Reading a nanobody's grip on a small lysine-rich protein

F59 is the only aromatic residue at the site this post is about. It belongs to the target, a DUF2187 domain-containing protein from Bacillaceae, and it shares a neighbourhood with the greasy side chains of I42, L55 and V61. Close by runs a strand carrying two positive charges, K35 and K37, followed by the negative E38. A binder here has to deal with both grease and charge.

The binder is a nanobody, which holds its target mainly through three loops, CDR1, CDR2 and CDR3. Its residues are numbered sequentially along the chain, not by an antibody scheme. Structures and outcomes alike are computed, not measured: each mutation's effect is inferred from how a structure prediction model rates the interface. Whether any of these designs really binds is unknown. The starting design has no confidently predicted pose, so its own contacts can't be read.

Target: MDAFANKQRTLQNVQVGDLVLCSRHGIAFFGTVTKVKESSVIVKLSQEDAQKLDLETPFTVVSHKNYVIKQ
Starting design: EVQLVESGGGLVQPGGSLRLSCAASGFTIRDYIMAWFRQAPGKEREFVAESNKLGPPDYGASVVGRFTMSRDDSKNTVYLQMNSLRAEDTAVYYCAADNIYVPSSGYRYWGQGTLVTVSS

A model of the two together, with the target as the first chain:
Amino acid sequence: MDAFANKQRTLQNVQVGDLVLCSRHGIAFFGTVTKVKESSVIVKLSQEDAQKLDLETPFTVVSHKNYVIKQ
Amino acid sequence: EVQLVESGGGLVQPGGSLRLSCAASGFTIRDYIMAWFRQAPGKEREFVAESNKLGPPDYGASVVGRFTMSRDDSKNTVYLQMNSLRAEDTAVYYCAADNIYVPSSGYRYWGQGTLVTVSS
């Protein structure tokens, strides 16, 4: 119940352009939301953070459970 | 010129299965978010499934565990495998697309839809 409600609340509150603090495998990173999806967002990272996460592009998917909106 | 053309709709009995296709032209689906939506008469359009190369597909709560979305980049086509169909799955199913890298809300391109009827 709480996870489902929290997921829906996060989807309702997050917008394209929001700065989010994300978590993946114990690594925290900032991203700017470029798409809001049903269960997740797509975020754009700095080039530096993308390299640290070994991403091919500075874009990645973050579940609504794995970020908090900053600002 | 972007086009999305759905196919594979039809009449099927409850408990049955159906596979929908959405062929894209005018762009390469590799760089796009591809999605399925559906709309039953008198109801609002409902999210069904979404797929992109950055992660696994997402599914709407009403279809998770029964529907599977897949993509074939070589054919520039996405699919929706619908199993354990129910009467409430009756709707026009729409394919939609939006570029992964361009910030936007919603989906820019839409197909004309394909009708799925689940009835005894």
């Amino acid at each position: 119940m709480d996870a489902f409600a929290n997921k829906q609340r996060t989807l309702q509150n997050v917008q394209v352009g929001d700065l989010v603090l994300c978590s993946r495998h114990g690594i925290a990173f900032f991203g700017t939301v470029t798409k809001v999806k049903e269960s997740s967002v797509i975020v754009k990272l700095s080039q530096e953070d993308a390299q640290k996460l070994d991403l091919e592009t500075p874009f990645t998917v973050v579940s609504h459970k794995n970020y908090v909106i900053k600002q | 010129e972007v086009q999305l053309v759905e196919s594979g709709g039809g009449l099927v009995q409850p408990g049955g299965s159906l596979r929908l296709s959405c062929a894209a032209s005018g762009f390469t689906i590799r760089d796009y978010i591809m999605a399925w939506f559906r709309q039953a008469p008198g109801k609002e359009r409902e999210f069904v499934a979404e797929s992109n190369k950055l992660g696994p597909p997402d599914y709407g709560a009403s279809v998770v565990g029964r529907f599977t979305m897949s993509r074939d980049d070589s054919k520039n086509t996405v699919y929706l495998q619908m199993n354990s169909l129910r009467a409430e799955d009756t709707a026009v199913y729409y394919c939609a697309a939006d570029n992964i890298y361009v910030p936007s809300s919603g989906y820019r391109y839409w197909g004309q839809g394909t009708l799925v009827t689940v009835s005894s």

Each trial changes the running best, which is replaced only when a variant is predicted to do better.

Problem: Trial 1 makes two mutations in CDR3, S104G + Y107W. Would the S104G + Y107W variant outcompete the starting design for the target?

Solution: Yes, plausibly it would, according to the model, and it becomes the running best. G104 now forms a backbone-to-backbone hydrogen bond with the target's T34, while W107 only grazes K37. Glycine's lack of a side chain may help the two backbones come close. The mutations arrive together, so neither can claim the gain.

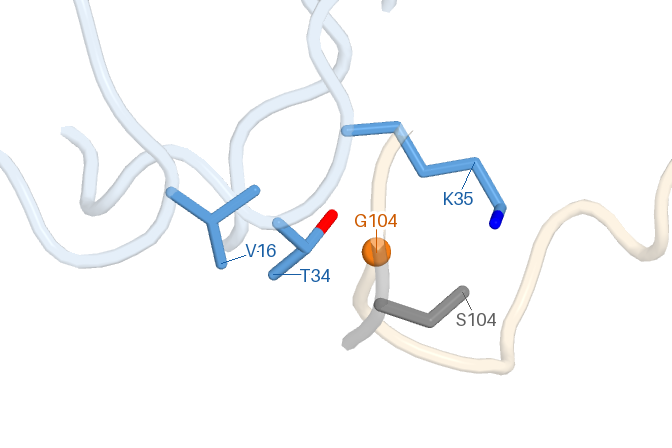
S104G in close-up, with the old side chain in gray, the new one in orange and target residues V16, T34 and K35 in blue. The close-ups each come from a single predicted structure, whose polar contacts are dashed; a bond that most other predictions lack is treated as absent in the text.

Problem: Trial 2 turns to CDR2 with L54I. State whether L54I is favourable or unfavourable for binding.

Solution: Neither; it looks neutral in the predictions, and the running best stays. L54 packs against the target's I42, F59, T60 and V61, whereas I54 keeps only T60 and V61. Elsewhere W107 gains a hydrogen bond to E38, but I33 loses its packing on K35 and E50 its packing on K37. Leucine and isoleucine are equally greasy and the same size, which may be why so little changes overall.

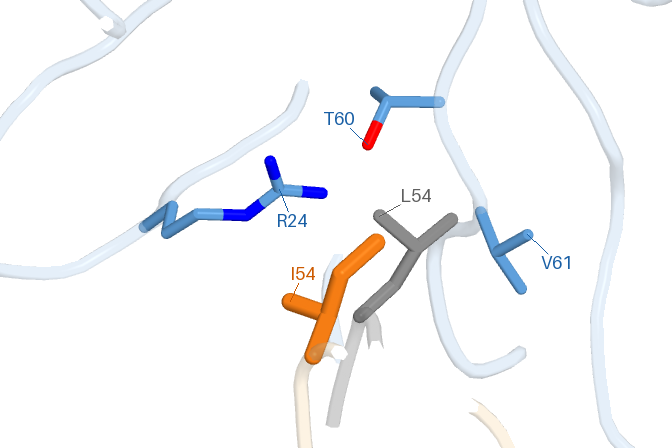
L54I beside target residues R24, T60 and V61, with the old binder laid onto the new pose.

Problem: Trial 3 pairs two CDR3 mutations, D98L + Y101T. How does D98L + Y101T alter the way the binder recognises the target?

Solution: Recognition is predicted to worsen, and the running best stays. Before the change, D98 makes a salt bridge with the target's K35 and Y101 packs on F59. The variant has no confident pose, so no replacement contacts can be named. Leucine has no charge to offer a lysine and threonine has no ring to lay on F59, which probably matters, though the trial can't separate the two.

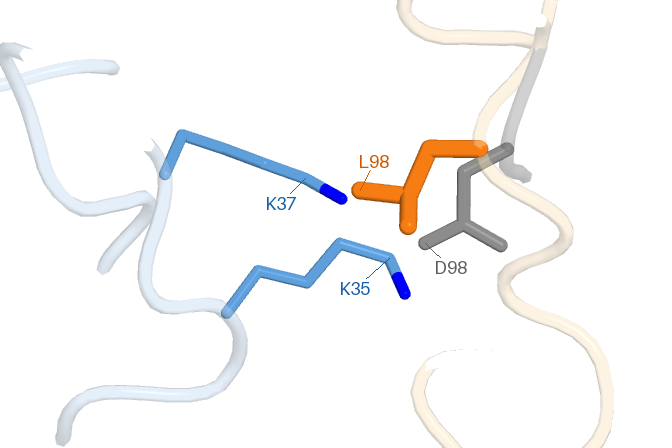
D98L near target residues K35 and K37, with the variant laid onto the earlier design's pose.

Problem: Trial 4 makes a single CDR3 mutation, P103W. What's the binding outcome of P103W?

Solution: An improvement, by prediction, and the variant becomes the running best. P103 touches the target's T34 and K35 only lightly. W103 packs on V16, T32 and T34, although E50 gives up its packing on K37. The likely reason is size: tryptophan offers far more surface than proline.

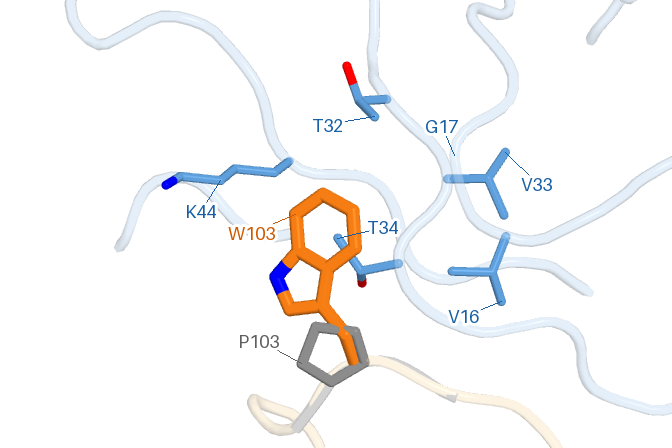
P103W with target residues V16, G17, T32, V33, T34 and K44.

Problem: Trial 5 moves to CDR1 with I33Q. Would I33Q disrupt binding to the target?

Solution: Yes, binding is predicted to be disrupted, and the running best stays. I33 packs on the target's K35, K37 and I42, and with glutamine the pose is no longer confident. Glutamine's polar end is probably a poor partner for a greasy residue such as I42.

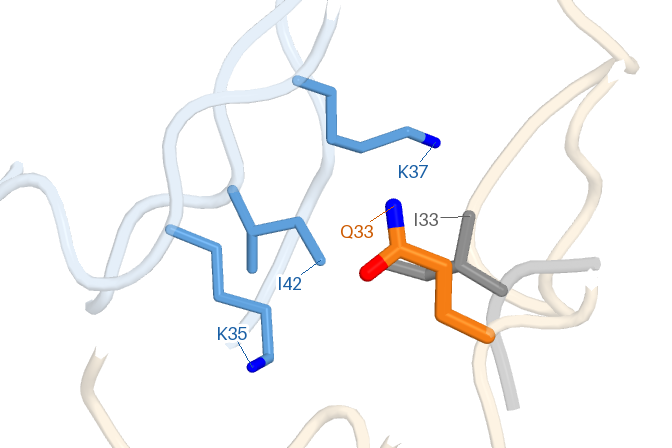
I33Q with target residues K35, K37 and I42.

Problem: Trial 6 returns to CDR2 with L54W. Evaluate how L54W affects this binder compared with the running best.

Solution: It probably outperforms the reference, in the model's view, and takes over as the running best. The contacts don't fully explain why. L54 packs on the target's I42, F59, T60 and V61, while W54 is listed against T60 and V61 alone. Around it, F47 gains packing on S39 and E50 a hydrogen bond to S39, but D31 now sits uncomfortably near E56, another negative charge.

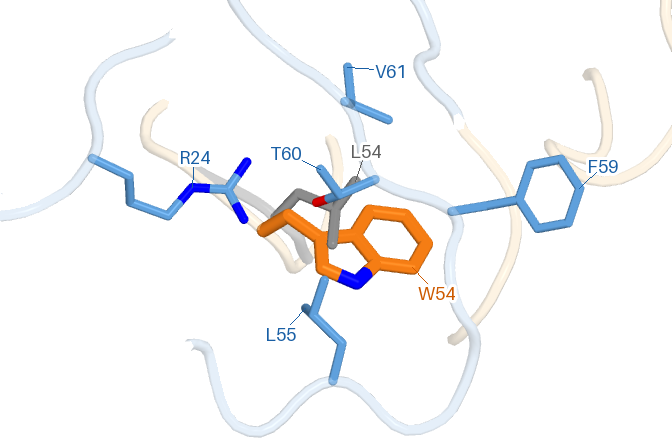
L54W with target residues R24, L55, F59, T60 and V61, the old binder laid onto the new pose.

Problem: Trial 7 tests D58L, also in CDR2. Would the D58L variant outcompete the running best for the target?

Solution: No, plausibly it would lose, so the running best stays. D58 packs on the target's S39, hydrogen-bonds to S63 and forms a salt bridge with K65. L58 keeps only the packing on S39, as an uncharged side chain can't replace the salt bridge. E50 also loses its hydrogen bond to S39 and I100 its packing on F59, while D31 is no longer crowded against E56.

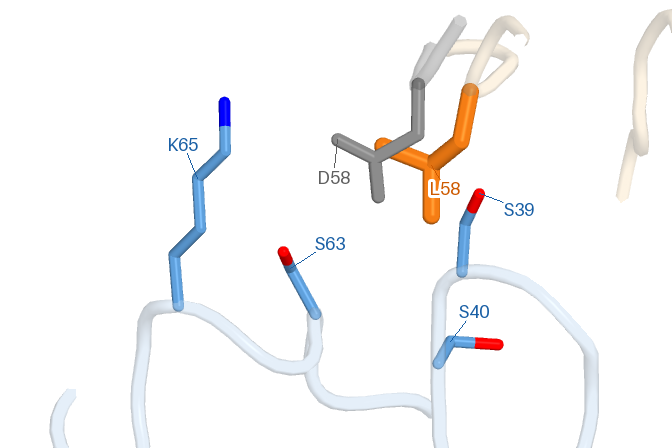
D58L with target residues S39, S40, S63 and K65.

Problem: Trial 8 goes back to CDR1 with I33A. State whether I33A is favourable or unfavourable for binding.

Solution: Unfavourable, and by a large margin in the predictions; the running best stays. I33 packs on the target's K37 and V61, but A33 merely brushes K37, probably because alanine is too small to reach further. E50 gains a salt bridge with K37 but comes close to the like-charged E38. It also loses its hydrogen bond to S39, and F47 loses its packing there.

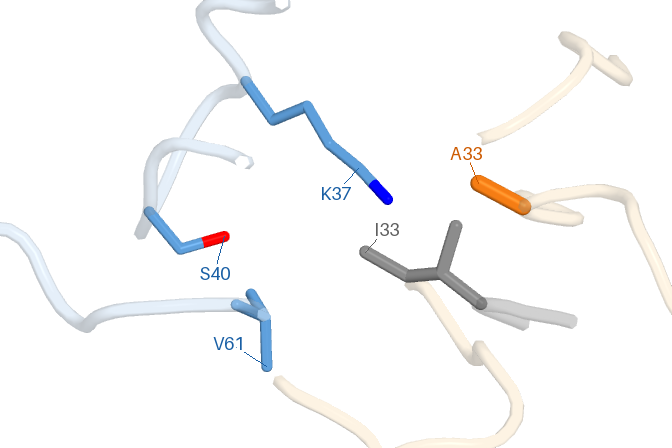
I33A with target residues K37, S40 and V61.

Problem: Trial 9 makes two CDR3 mutations, D98P + Y101F. How does D98P + Y101F alter the way the binder recognises the target?

Solution: Recognition is predicted to worsen severely, and the running best stays. D98 packs on and forms salt bridges with the target's K35 and K37, while Y101 packs on T57 and F59. The variant has no confident pose. Proline's missing charge is a plausible cause, but with Y101 altered too, the blame can't be assigned.

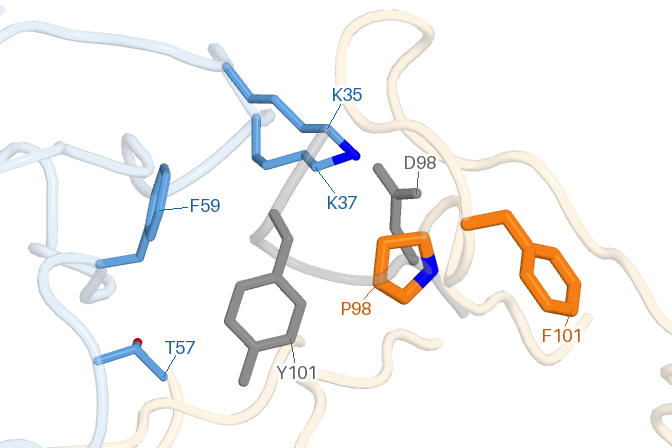
D98P + Y101F with target residues K35, K37, T57 and F59, the variant laid onto the earlier design's pose.

Problem: Trial 10 puts threonine in CDR1, as I33T. What's the binding outcome of I33T?

Solution: A large reduction, as predicted, and the running best stays. T33 keeps the packing on the target's K37 but loses V61, perhaps because threonine is smaller and more polar than isoleucine. W54 picks up I42 and F59, yet that doesn't rescue the design. E50 and F47 both lose their contacts with S39, and E50 ends up near E38.

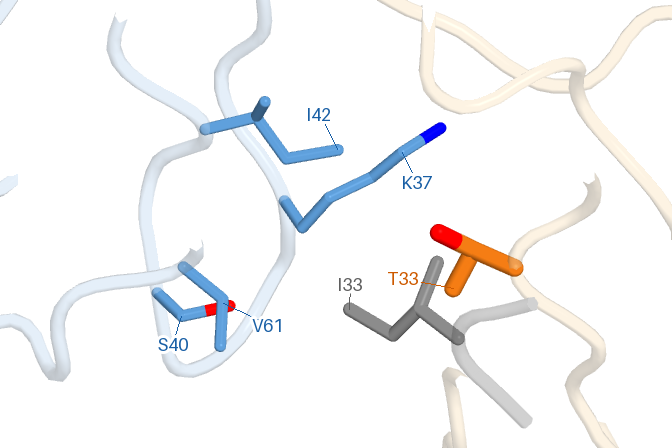
I33T with target residues K37, S40, I42 and V61.

Problem: Trial 11 combines W54L in CDR2 with G104S in CDR3. Would W54L + G104S disrupt binding to the target?

Solution: Yes, binding is predicted to be badly disrupted, and the running best stays. The design loses its confident pose, and with it W54's packing on the target's T60 and V61 and G104's backbone-to-backbone hydrogen bond with T34. Leucine's smaller surface may contribute, but the two mutations aren't separated.

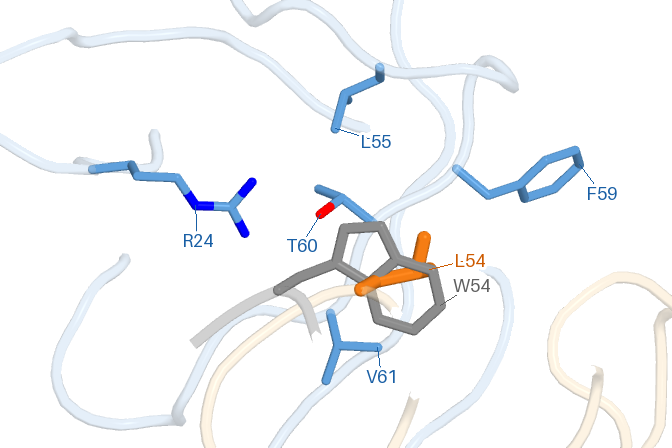
W54L with target residues R24, L55, F59, T60 and V61.

Problem: Trial 12 joins I33K in CDR1 to N99D in CDR3. Evaluate how I33K + N99D affects this binder compared with the running best.

Solution: It probably underperforms the reference by a wide margin, so the running best stays. I33 packs on the target's K37 and V61, and the backbone of N99 hydrogen-bonds to K35. Neither contact can be confirmed in the variant, whose pose isn't confident. A lysine at 33 would bring positive charge towards K37, a likely source of repulsion, though N99D may share the blame.

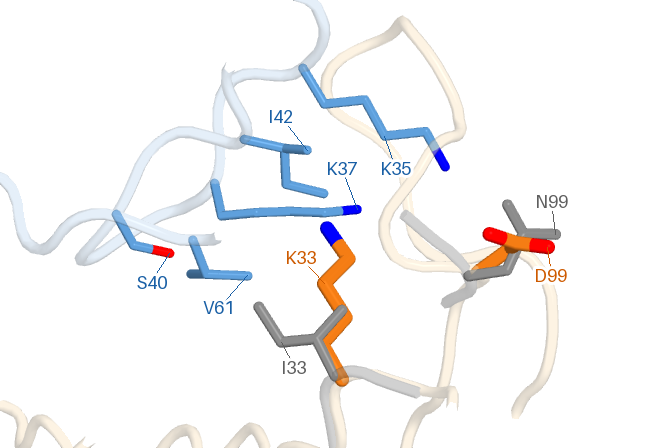
I33K + N99D with target residues K35, K37, S40, I42 and V61, the variant laid onto the earlier design's pose.

Problem: Trial 13 pairs I33V in CDR1 with R108E in CDR3. Would the I33V + R108E variant outcompete the running best for the target?

Solution: Yes, plausibly it would, and it becomes the running best. I33 packs on the target's K37 and V61, while V33 packs on I42 instead; valine is slightly smaller but just as greasy, which may suit this spot. Position 108 has no steady target contact before or after. E50 gains a side-chain hydrogen bond to the backbone of S39, and W54 packs on L55. K53 loses a salt bridge with E56, and the credit remains shared.

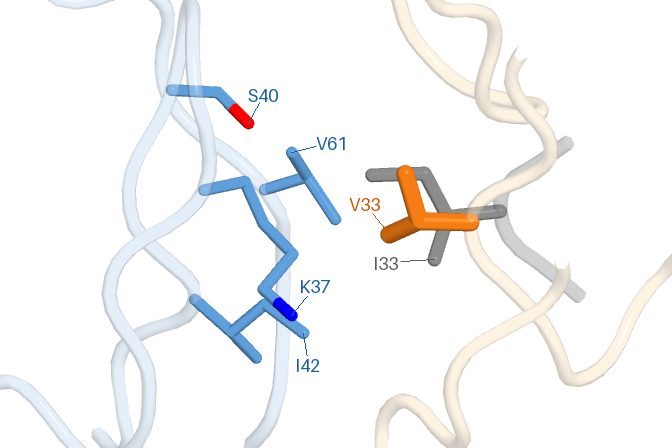
I33V with target residues K37, S40, I42 and V61.

Problem: Trial 14 makes four mutations at once: R30H in CDR1, N52T and D58L in CDR2, and W103I in CDR3. State whether R30H + N52T + D58L + W103I is favourable or unfavourable for binding.

Solution: Favourable, by prediction, and the variant becomes the running best. On paper it gives things up: R30's salt bridge with the target's E56, D58's with K65, and W103's packing on V16 and T32. In return, L58 packs on S39 and S63, I103 holds on to T34, T52 still packs on V61, and W54 regains I42 and F59. That wider greasy contact may help. D58L is predicted to hurt when made alone in trial 7, so its effect seems to depend on its surroundings, and no single mutation earns the credit.

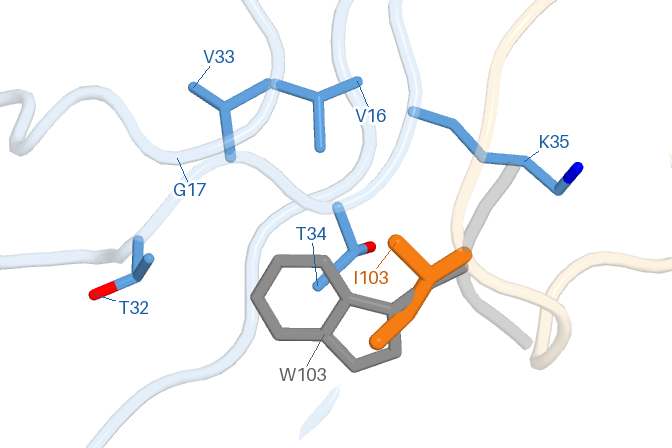
W103I with target residues V16, G17, T32, V33, T34 and K35.

Problem: Trial 15 makes two CDR2 mutations, T52N + W54L. How does T52N + W54L alter the way the binder recognises the target?

Solution: Recognition is predicted to worsen greatly, and the running best stays. N52 hardly reaches the target's V61, where T52 packs. L54 still touches I42, F59, T60 and V61, as W54 does, but probably covers less of them. Y101 also loses its hydrogen bond to and packing on T57. The two mutations can't be told apart.

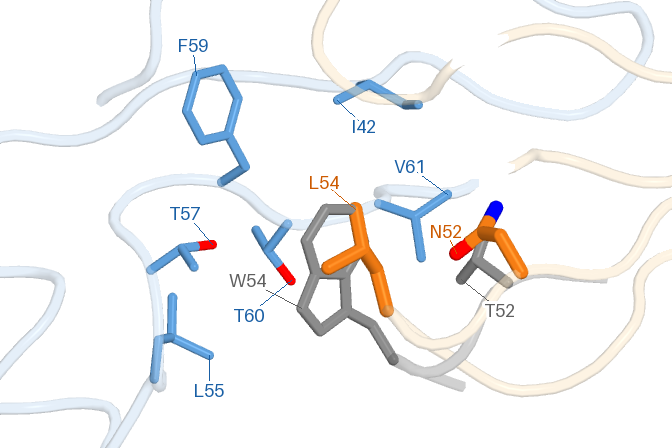
W54L + T52N with target residues I42, L55, T57, F59, T60 and V61.

Problem: Trial 16 changes one CDR3 residue, G104T. What's the binding outcome of G104T?

Solution: A large predicted reduction, and the running best stays. G104 forms a backbone-to-backbone hydrogen bond with the target's T34 and another backbone hydrogen bond to K35. T104 keeps the K35 link and adds a second, but loses T34, and S105 loses its hydrogen bond to the backbone of V36. The added side chain probably gets in the way of a close approach.

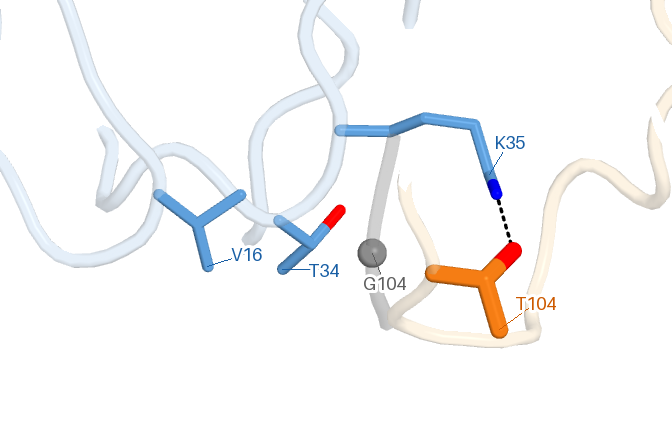
G104T with target residues V16, T34 and K35.

Problem: Trial 17 combines W54L in CDR2 with W107Y in CDR3. Would W54L + W107Y disrupt binding to the target?

Solution: Yes, binding is predicted to be heavily disrupted, and the running best stays. L54 loses the target's I42 but keeps F59, T60 and V61. Y107 still packs on K37 but loses both its packing on and its hydrogen bond to E38. Both replacements are smaller than tryptophan, which may be the common thread, though their shares of the loss are unknown.

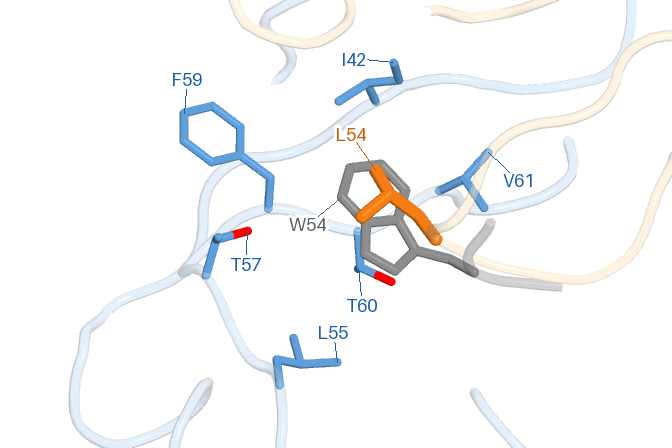
W54L with target residues I42, L55, T57, F59, T60 and V61.

Problem: Trial 18 places a ring in CDR1, with V33F. Evaluate how V33F affects this binder compared with the running best.

Solution: It probably underperforms the reference by a large margin, so the running best stays. V33 makes only light contact with the target's I42, and the variant has no confident pose. Phenylalanine is greasy but much bulkier, so it may simply not fit.

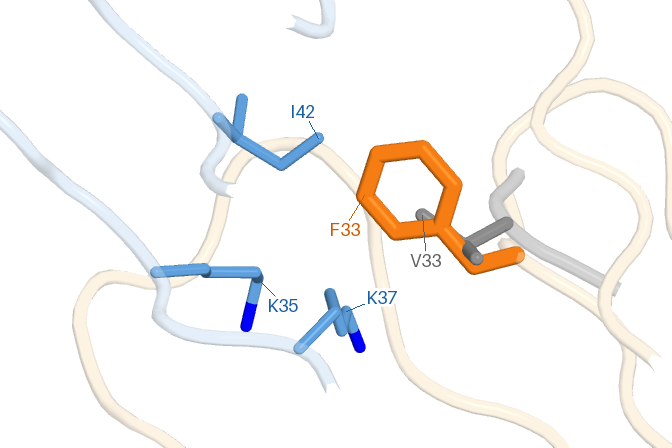
V33F with target residues K35, K37 and I42.

The overall best is therefore the design from trial 14. It is predicted to do far better than the starting design, and its modelled interface is confident.

Final design: EVQLVESGGGLVQPGGSLRLSCAASGFTIHDYVMAWFRQAPGKEREFVAESTKWGPPLYGASVVGRFTMSRDDSKNTVYLQMNSLRAEDTAVYYCAADNIYVIGSGWEYWGQGTLVTVSS

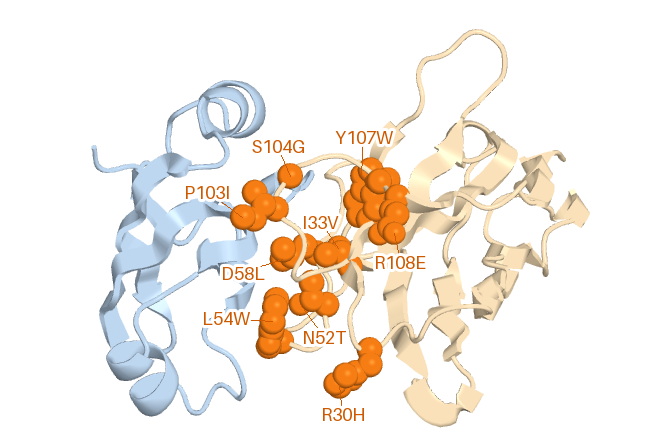
The whole final complex, with the target in pale blue, the binder in pale orange and the side chains that differ from the start as orange spheres.

What does this target want from a binder? The predictions favor a compact, greasy residue at binder position 33. Isoleucine and valine both appear in running bests, while glutamine, alanine, threonine and phenylalanine all lose when tried alone. Lysine loses too, though alongside N99D.

Position 54 favors tryptophan, against the target's I42, F59, T60 and V61. It beats leucine in a direct swap, and every return to leucine loses, though always with a second mutation. Position 103 favors a greasy side chain near T34: tryptophan beats proline there, and isoleucine succeeds as part of a group.

Position 104 favors glycine, whose backbone meets T34; threonine alone is costly there. Facing K35 and K37, the negative charge of D98 looks worth keeping, as does Y101, which packs on F59 and hydrogen-bonds to T57. The evidence covers them only as a pair. W107, against K37 and E38, also looks useful, but was never tested alone.

E50 is never mutated, yet its side chain hydrogen-bonds to the backbone of E38 and S39, despite sitting near E38's like charge. Position 58 depends on context, so neither aspartate nor leucine is a safe rule. What to avoid is clearer: polar, tiny or bulky side chains at 33, added bulk at 104, and changes that remove the negative charge facing the two lysines.